# A nanobody against a TfoX/Sxy family protein, swap by swap

The nanobody covered a largely helical surface on a TfoX/Sxy family protein from Phyllobacteriaceae, where acidic side chains lay beside aromatic and other nonpolar ones. Every structure and binding effect described here was predicted by computation rather than measured.

Target sequence: MAITKEFAAYLEDLFSVLPGSHARRMFGGVGVFRQGLMYALALEDGKICLKADTETHADFQAEGCKPWIYERDGKKMDMGYWEIPERLMDDADELRQWAEKAFDVALRADARKSPKQRKFTG

Starting nanobody: QVQLQESGGGLVQTGGSLRLSCKASGRTSRIFAMAWSRQAPGKQREFVASIRSFSGDTYYSGSVKGRFTVSRDNAKETVYLQMNDLKPEDSAVYYCAARSGTSDDIGLGLYRYWGRGTQVTVSS

Predicted structure:
């Protein structure tokens, strides 16, 4: 699927449940950012993913969702993003709860960076 | 909230043509795909055709492929179904549907928003 301004707008509207979210077209997809941190994305095939870590993996696993595994030059890389269940697109309150947890994951990851590499603006 | 309104149904002779329209209103930025379905009396609702909002990809049931064309006018928030070479077995209430979800599945069970339907009757 082509990554269009219209698809980025779809994603921005979807994640408006978490105020301050903005979608930006990127290589290979669309990233969703809040306060300088990316916490969600959509892939070229339309799959929507949230940032996850060991504290949140169980939520995705309970829904049968899979991690996004990026492959380049035969090497598989776990990008730290997991597909979300489609039902969330129709449940703004639950999507907000999932998005809040994903943003918390992004905050934890940013906090582990050196001060010069941190991106959080709030 | 997405609302859908079909129009263009009517009576047509076998071999004839008809064009259905479906106008979407409300939070139309949330629409990932729109579809046409149909239901004849006493039968299950069946998938007819769909179109993805951003890719323009189209899908057709085998019974209508080659005779029906689905298209979208983004500026008018309207999806069309051009129906050619109509047969009596095409007679049904035709429903417009929309979904927000992005999975590859084309099944009607993923469609949350539905219009009231428009009657198409094809006479012998």
């Amino acid at each position: 699927m082509a990554i269009t301004k219209e698809f980025a707008a779809y994603l921005e509207d979807l994640f408006s449940v978490l105020p301050g979210s903005h979608a930006r077209r990127m290589f290979g997809g669309v990233g969703v950012f809040r306060q300088g941190l990316m916490y969600a994305l959509a892939l070229e095939d339309g799959k929507i993913c949230l940032k996850a870590d060991t504290e949140t993996h169980a939520d995705f696993q309970a829904e049968g969702c899979k991690p996004w595994i990026y492959e380049r030059d035969g090497k598989k890389m776990d990008m730290g993003y997991w597909e979300i269940p489609e039902r969330l697109m129709d449940d703004a309150d639950e999507l907000r709860q999932w998005a809040e947890k994903a943003f918390d994951v992004a905050l934890r990851a940013d906090a582990r960076k050196s001060p010069k590499q941190r991106k959080f603006t709030g | 909230q997405v609302q859908l309104q079909e129009s263009g149904g009517g009576l047509v002779q076998t071999g004839g043509s008809l064009r259905l329209s479906c106008k979407a209103s409300g939070r139309t930025s949330r629409i990932f795909a729109m579809a046409w379905s149909r239901q004849a009396p006493g039968k299950q609702r069946e998938f007819v055709a769909s179109i993805r909002s951003f890719s323009g990809d189209t899908y057709y049931s085998g019974s209508v492929k080659g005779r029906f064309t689905v298209s979208r006018d983004n500026a008018k928030e309207t999806v069309y179904l051009q129906m050619n070479d109509l047969k009596p077995e095409d007679s049904a209430v035709y429903y417009c549907a929309a979904r927000s979800g992005t999975s590859d599945d084309i099944g009607l069970g993923l469609y949350r928003y539905w219009g009231r339907g428009t009657q198409v009757t094809v006479s012998s």

Residues are numbered sequentially along each chain, without an antibody numbering scheme. One target helix presented Glu6, Phe7, Tyr10, Asp13 and Leu14, and another helical stretch presented Glu86, Met89 and Asp90. The nanobody's CDR1 loop met Asp13, CDR2 lay against the aromatic rings, and CDR3 reached from Tyr10 to Asp90. Each round modified the best design so far, called the template.

## Round 1: L110E/R112P

The CDR3 swaps L110E/R112P greatly reduced predicted binding. Binder Arg112 had formed a salt bridge with target Asp90, while binder Leu110 had grazed target Glu86. The variant had no reliable placement, but proline would remove that charge pair and restrict the backbone, and glutamate would bring like charges together.

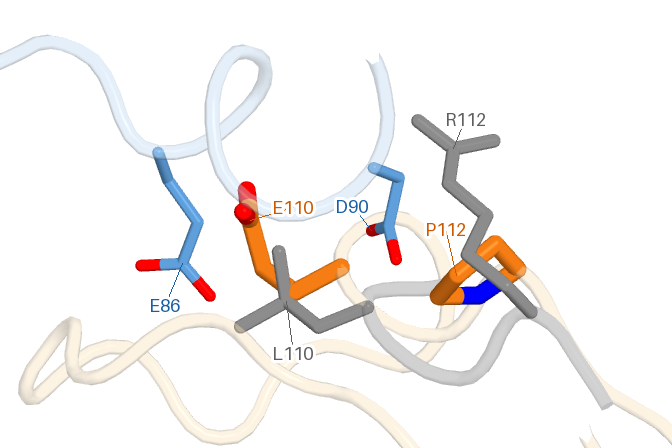
R112P and L110E are shown near target Glu86 and Asp90, with old side chains gray, new ones orange and target residues blue. Only one of the repeated predictions is pictured each time, with dashes for its possible hydrogen bonds; the text counts only contacts that most of the models share.

## Round 2: R27Q/F54I/S103T

With R27Q/F54I/S103T, predicted binding fell sharply. The binder's Arg27 had paired with target Asp13, its Phe54 had rested against target Glu6, Phe7 and Tyr10, and its Ser103 had hydrogen-bonded to target Glu86. No convincing complex emerged. Losing a charge or a ring could have mattered, but their effects were inseparable.

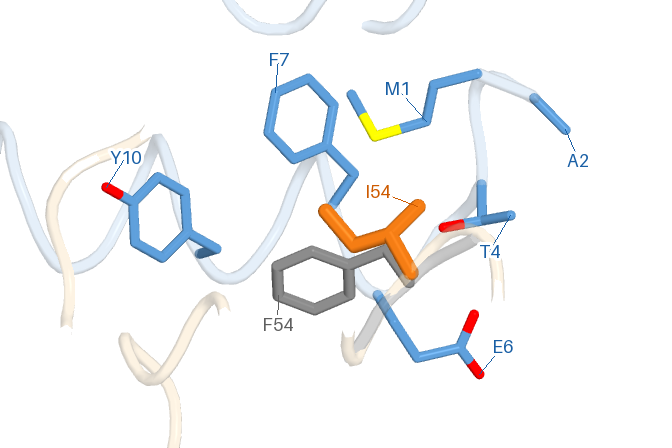
F54I is overlaid on the earlier pose beside target Glu6, Phe7 and Tyr10.

## Round 3: F32Y

F32Y, in CDR1, improved predicted binding and entered the template. Phenylalanine had leaned on target Met1, whereas tyrosine lightly touched target Met1, Phe7, Tyr10, Asp45 and Gly46. A hydroxyl-bearing ring may have suited this partly polar patch, although no new hydrogen bond accounted for the gain.

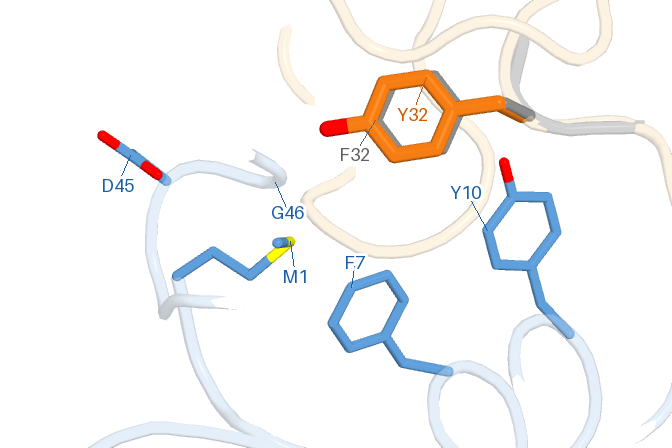
F32Y is shown among target Met1, Phe7, Tyr10, Asp45 and Gly46.

## Round 4: F54Y/R99L/L110F

F54Y/R99L/L110F left predicted binding much reduced, with no dependable pose. Leucine could not replace the salt bridge from binder Arg99 to target Glu86. The other swaps added bulk near the target's aromatic patch and Glu86, and may also have contributed.

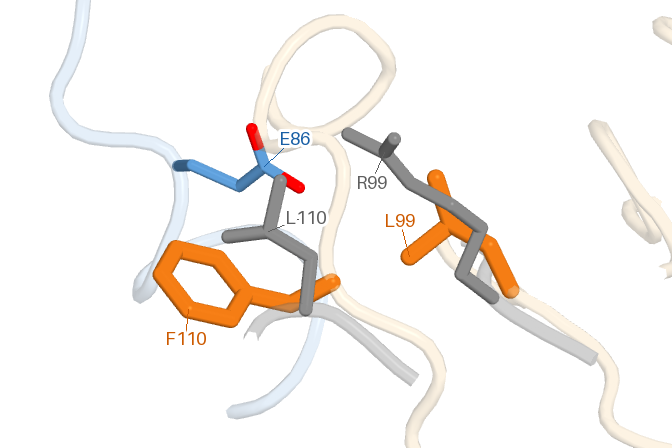
L110F and R99L are overlaid on the earlier pose near target Glu86.

## Round 5: R99V/L110Q/R112D

After R99V/L110Q/R112D, predicted binding dropped steeply. The binder lost the arginines that had paired with target Glu86 and Asp90, and its position became uncertain. Its new Asp112 would probably have been repelled by target Asp90.

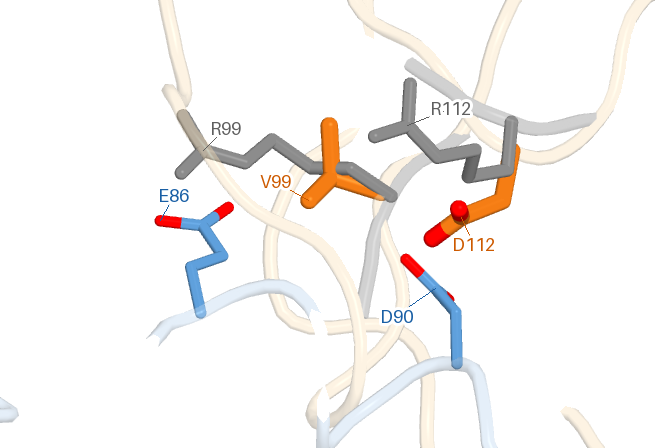
R112D and R99V are overlaid on the earlier pose near target Glu86 and Asp90.

## Round 6: S100H

S100H left predicted binding essentially unchanged and was not kept. Both residues hydrogen-bonded to target Tyr10 through the CDR3 backbone, which may explain why the side chain could vary. Binder Ser103 lost a hydrogen bond to target Glu86 without evident net cost.

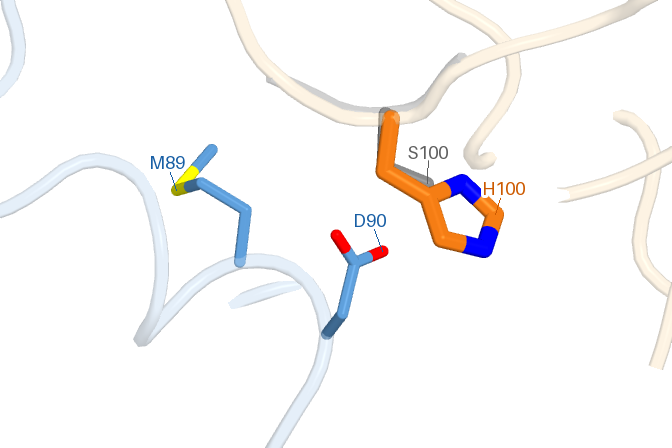
S100H is shown beside target Met89 and Asp90.

## Round 7: S29R/S103K/R112S

With S29R/S103K/R112S, predicted binding improved, and all three swaps joined the template. Binder residue 29 exchanged a hydrogen bond to target Asp13 for glancing contact with it and Tyr10. Binder Lys103 kept the backbone bond to target Glu86, with packing replacing serine's other bond. Binder Ser112 hydrogen-bonded to target Asp90 where arginine had made a salt bridge.

The extra net positive charge may have suited the acidic surface, but the contacts singled out no swap as the cause.

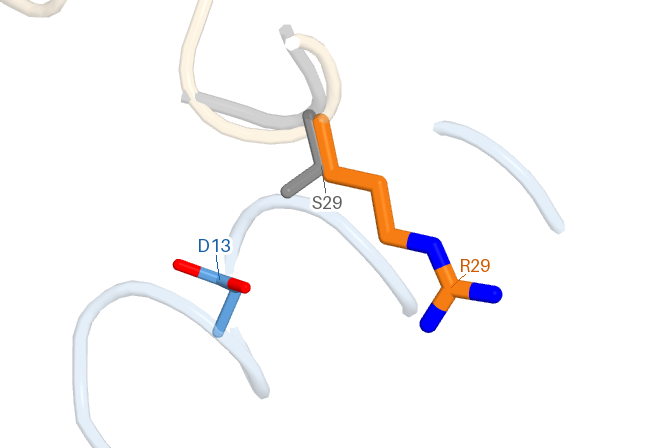
S29R is shown beside target Asp13.

## Round 8: R29S/D57N/K103S

R29S/D57N/K103S reduced predicted binding. The restored serines regained their hydrogen bonds to target Asp13 and Glu86, and binder residue 57 made no lasting contact in either form. However, binder Arg30 lost its salt bridge to target Asp13, and binder Thr102 its backbone bond to target Glu86. These neighbouring losses may have outweighed the recovered bonds.

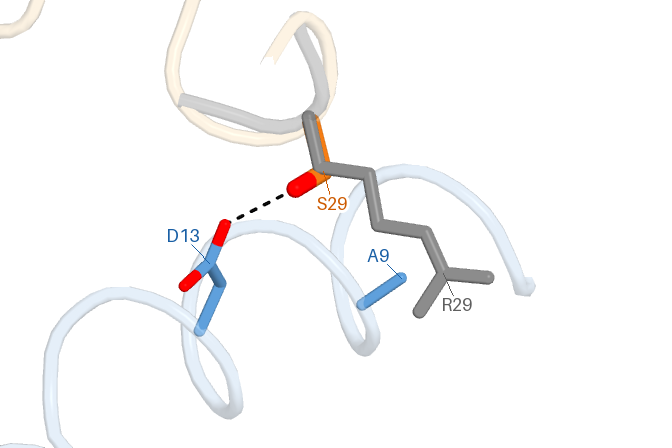
R29S is shown near target Ala9 and Asp13.

## Round 9: G101K

G101K alone strongly reduced predicted binding. The CDR3 glycine had only brushed target Glu86 and Met89, and the lysine variant could not be placed reliably. Nearby acids were evidently not enough to favor lysine in this template, and the contacts did not reveal why.

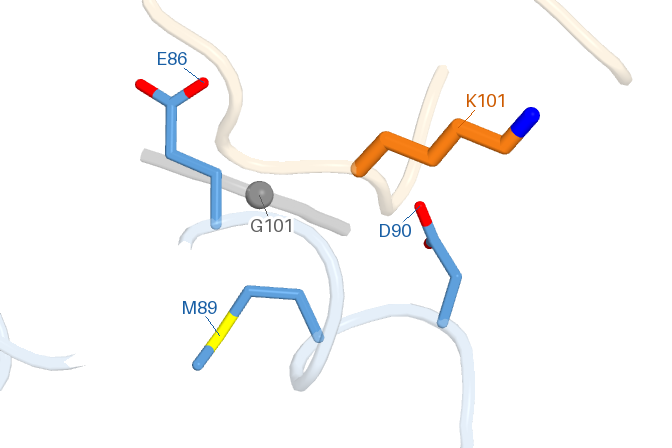
G101K is shown with target Glu86, Met89 and Asp90.

## Round 10: R29Y/T102M

R29Y/T102M brought a large reduction in predicted binding and no trustworthy pose. Binder Thr102 had nestled against target Tyr10 and Gly46, bonding to the Gly46 backbone and, through its own backbone, to target Glu86. Methionine, longer and lacking a hydroxyl, may have fitted poorly, though the binder also lost Arg29's charge.

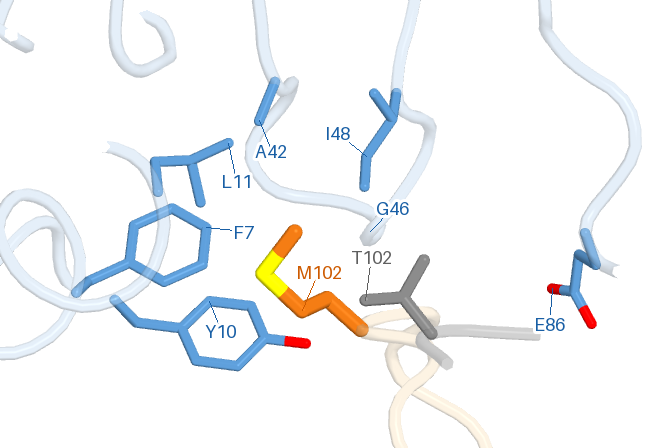
T102M is shown among target Phe7, Tyr10, Gly46, Ile48 and Glu86.

## Round 11: R29Q/Y32K/S100D

For R29Q/Y32K/S100D, predicted binding was far lower, and the complex was unresolved. The binder gave up Arg29's charge near target Asp13 and the Tyr32 ring, which by now lay against target Tyr10. Aspartate at binder position 100, unlike the tolerated histidine, also added negative charge near target Asp90, a plausible further penalty.

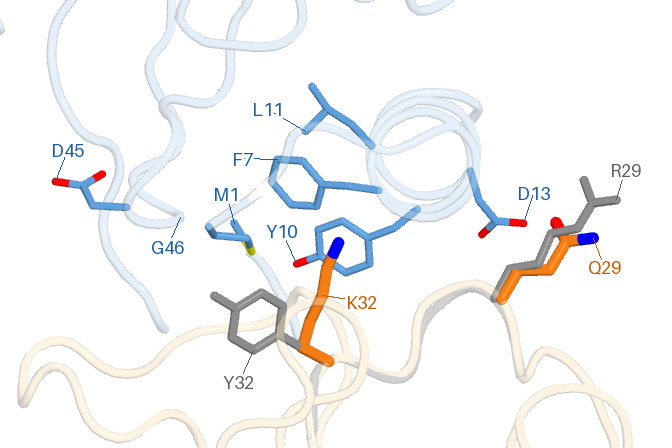
Y32K and R29Q are overlaid on the earlier pose near target Phe7, Tyr10 and Asp13.

## Round 12: Y32W/F54K/S55L

Y32W/F54K/S55L reduced predicted binding and shifted the pose. Binder Trp32 reached beyond target Tyr10 to pack against Met1 and Phe7, but binder Lys54 retained only Tyr10 of phenylalanine's partners. Binder Leu55 merely skimmed target Met1, where serine had packed.

Elsewhere, the binder's Arg30, Ser100 and Thr102 gained contacts, while its Arg27 lost target Asp13 and Ser16, and its Arg30 lost the target Met89 backbone. The gains apparently did not compensate.

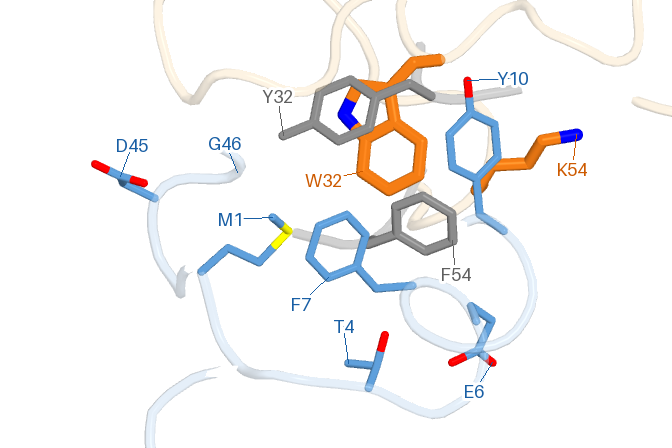
Y32W and F54K are shown with target Met1, Glu6, Phe7 and Tyr10.

## Round 13: G101K/Y113K

G101K/Y113K improved predicted binding, and both swaps were carried forward. Where glycine had made only faint contact, binder Lys101 pressed against target Glu86 and formed a salt bridge with Asp90, although binder Tyr32 loosened from target Tyr10.

Only Y113K distinguished this variant from that of round 9, yet binder residue 113 had no steady target contact before or after. An indirect effect on loop shape or overall charge was possible, but the contacts left the rescue unexplained.

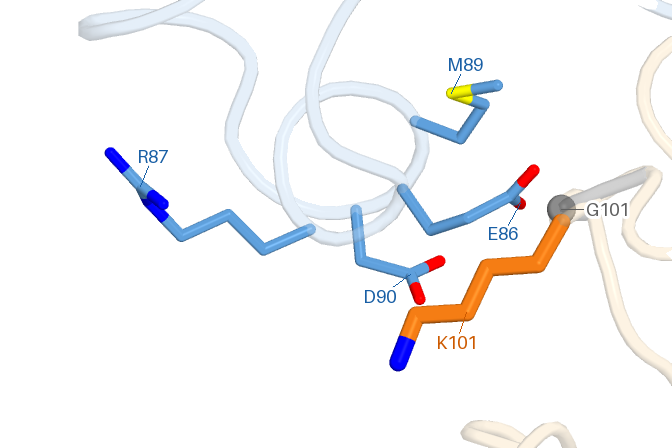
G101K is shown beside target Glu86, Arg87, Met89 and Asp90.

## Round 14: F54G/T102I

With F54G/T102I, predicted binding was greatly reduced, and no clear pose remained. Glycine removed the ring covering target Phe7 and Tyr10, while isoleucine lacked threonine's hydroxyl for bonding to the target Gly46 backbone. Either loss could have been responsible.

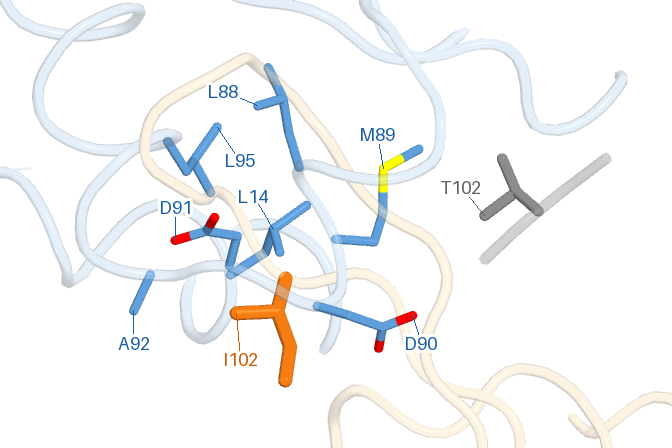
T102I is overlaid on the earlier pose with target Leu14, Leu88, Met89 and Asp90.

## Round 15: R27N

The single swap R27N sharply reduced predicted binding. Arginine had made a salt bridge with target Asp13 and a hydrogen bond to Ser16, whereas the shorter, neutral asparagine managed only a hydrogen bond to Asp13. New packing between binder Lys101 and target Met89 did not offset this, suggesting that arginine's charge and reach mattered.

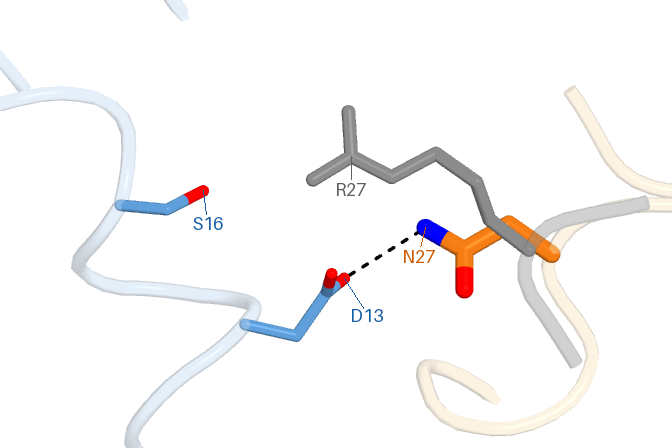
R27N is shown beside target Asp13 and Ser16.

## Round 16: R27A/S112D

R27A/S112D cut predicted binding severely, leaving the binder's placement in doubt. Alanine could reproduce neither of arginine's bonds to target Asp13 and Ser16. Aspartate replaced a serine bonded to target Asp90, probably setting acid against acid, as in round 5.

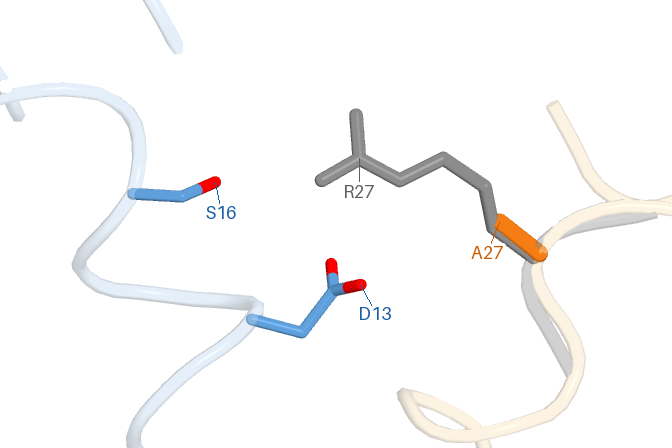
R27A is overlaid on the earlier pose near target Asp13 and Ser16.

## Round 17: Y32F/F54I/K101Y

Following Y32F/F54I/K101Y, predicted binding was much reduced. The swaps undid round 3, removed the CDR2 ring from the target's aromatic patch, and took away the charge paired with target Asp90. No credible complex formed, and the cost could not be apportioned.

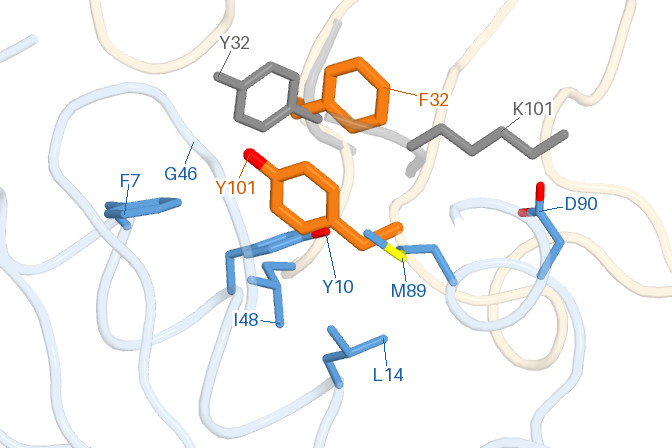
K101Y and Y32F are overlaid on the earlier pose with target Phe7, Tyr10, Met89 and Asp90.

## Round 18: F54A/K101L/T102R

F54A/K101L/T102R greatly reduced predicted binding and gave no settled pose. Alanine offered little surface to target Phe7 and Tyr10, and leucine had no charge for target Asp90. Arginine may also have been too large for threonine's place beside target Gly46.

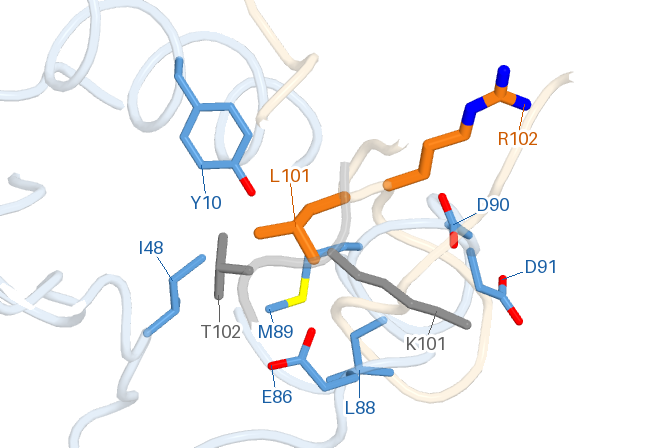
K101L and T102R are overlaid on the earlier pose with target Tyr10, Glu86, Met89 and Asp90.

## The final template

The best design came from round 13 and carried S29R/F32Y/G101K/S103K/R112S/Y113K. Its predicted binding was greatly improved over the start, and its interface was modelled with confidence.

Final nanobody: QVQLQESGGGLVQTGGSLRLSCKASGRTRRIYAMAWSRQAPGKQREFVASIRSFSGDTYYSGSVKGRFTVSRDNAKETVYLQMNDLKPEDSAVYYCAARSKTKDDIGLGLYSKWGRGTQVTVSS

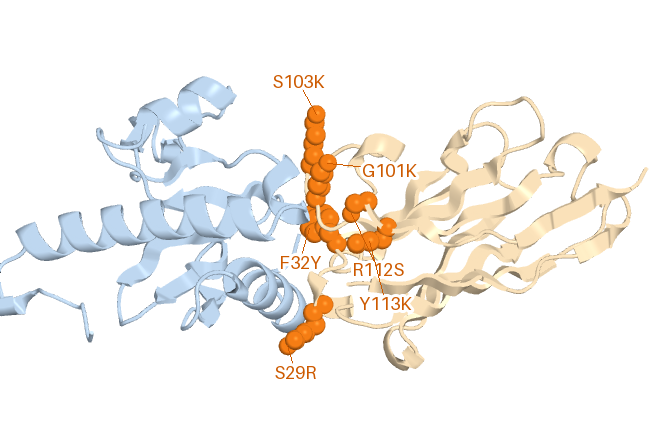
The final complex is shown with the target pale blue, the binder pale orange and side chains that differ from the start as orange spheres.

## What this target wants from a binder

The predictions favored positive and hydrogen-bonding side chains facing the target's acids: binder Arg27 and Arg30 at target Asp13, and binder Lys101, Lys103 and Ser112 around target Glu86 and Asp90. Arg27 had the clearest individual support, while Lys101 helped only alongside Lys113.

Around target Phe7, Tyr10 and Gly46, they favored the binder's aromatic Tyr32 and Phe54 and its small, hydroxyl-bearing Thr102, although the last two were never changed alone.

The predictions argued against adding acids at binder positions 100, 110 or 112, removing Arg99 or the Phe54 ring, and enlarging Thr102, all on evidence from combined swaps. Positive charge was not favored everywhere: variants that put it in place of the binder's Tyr32, Phe54 or Thr102 all had reduced predicted binding.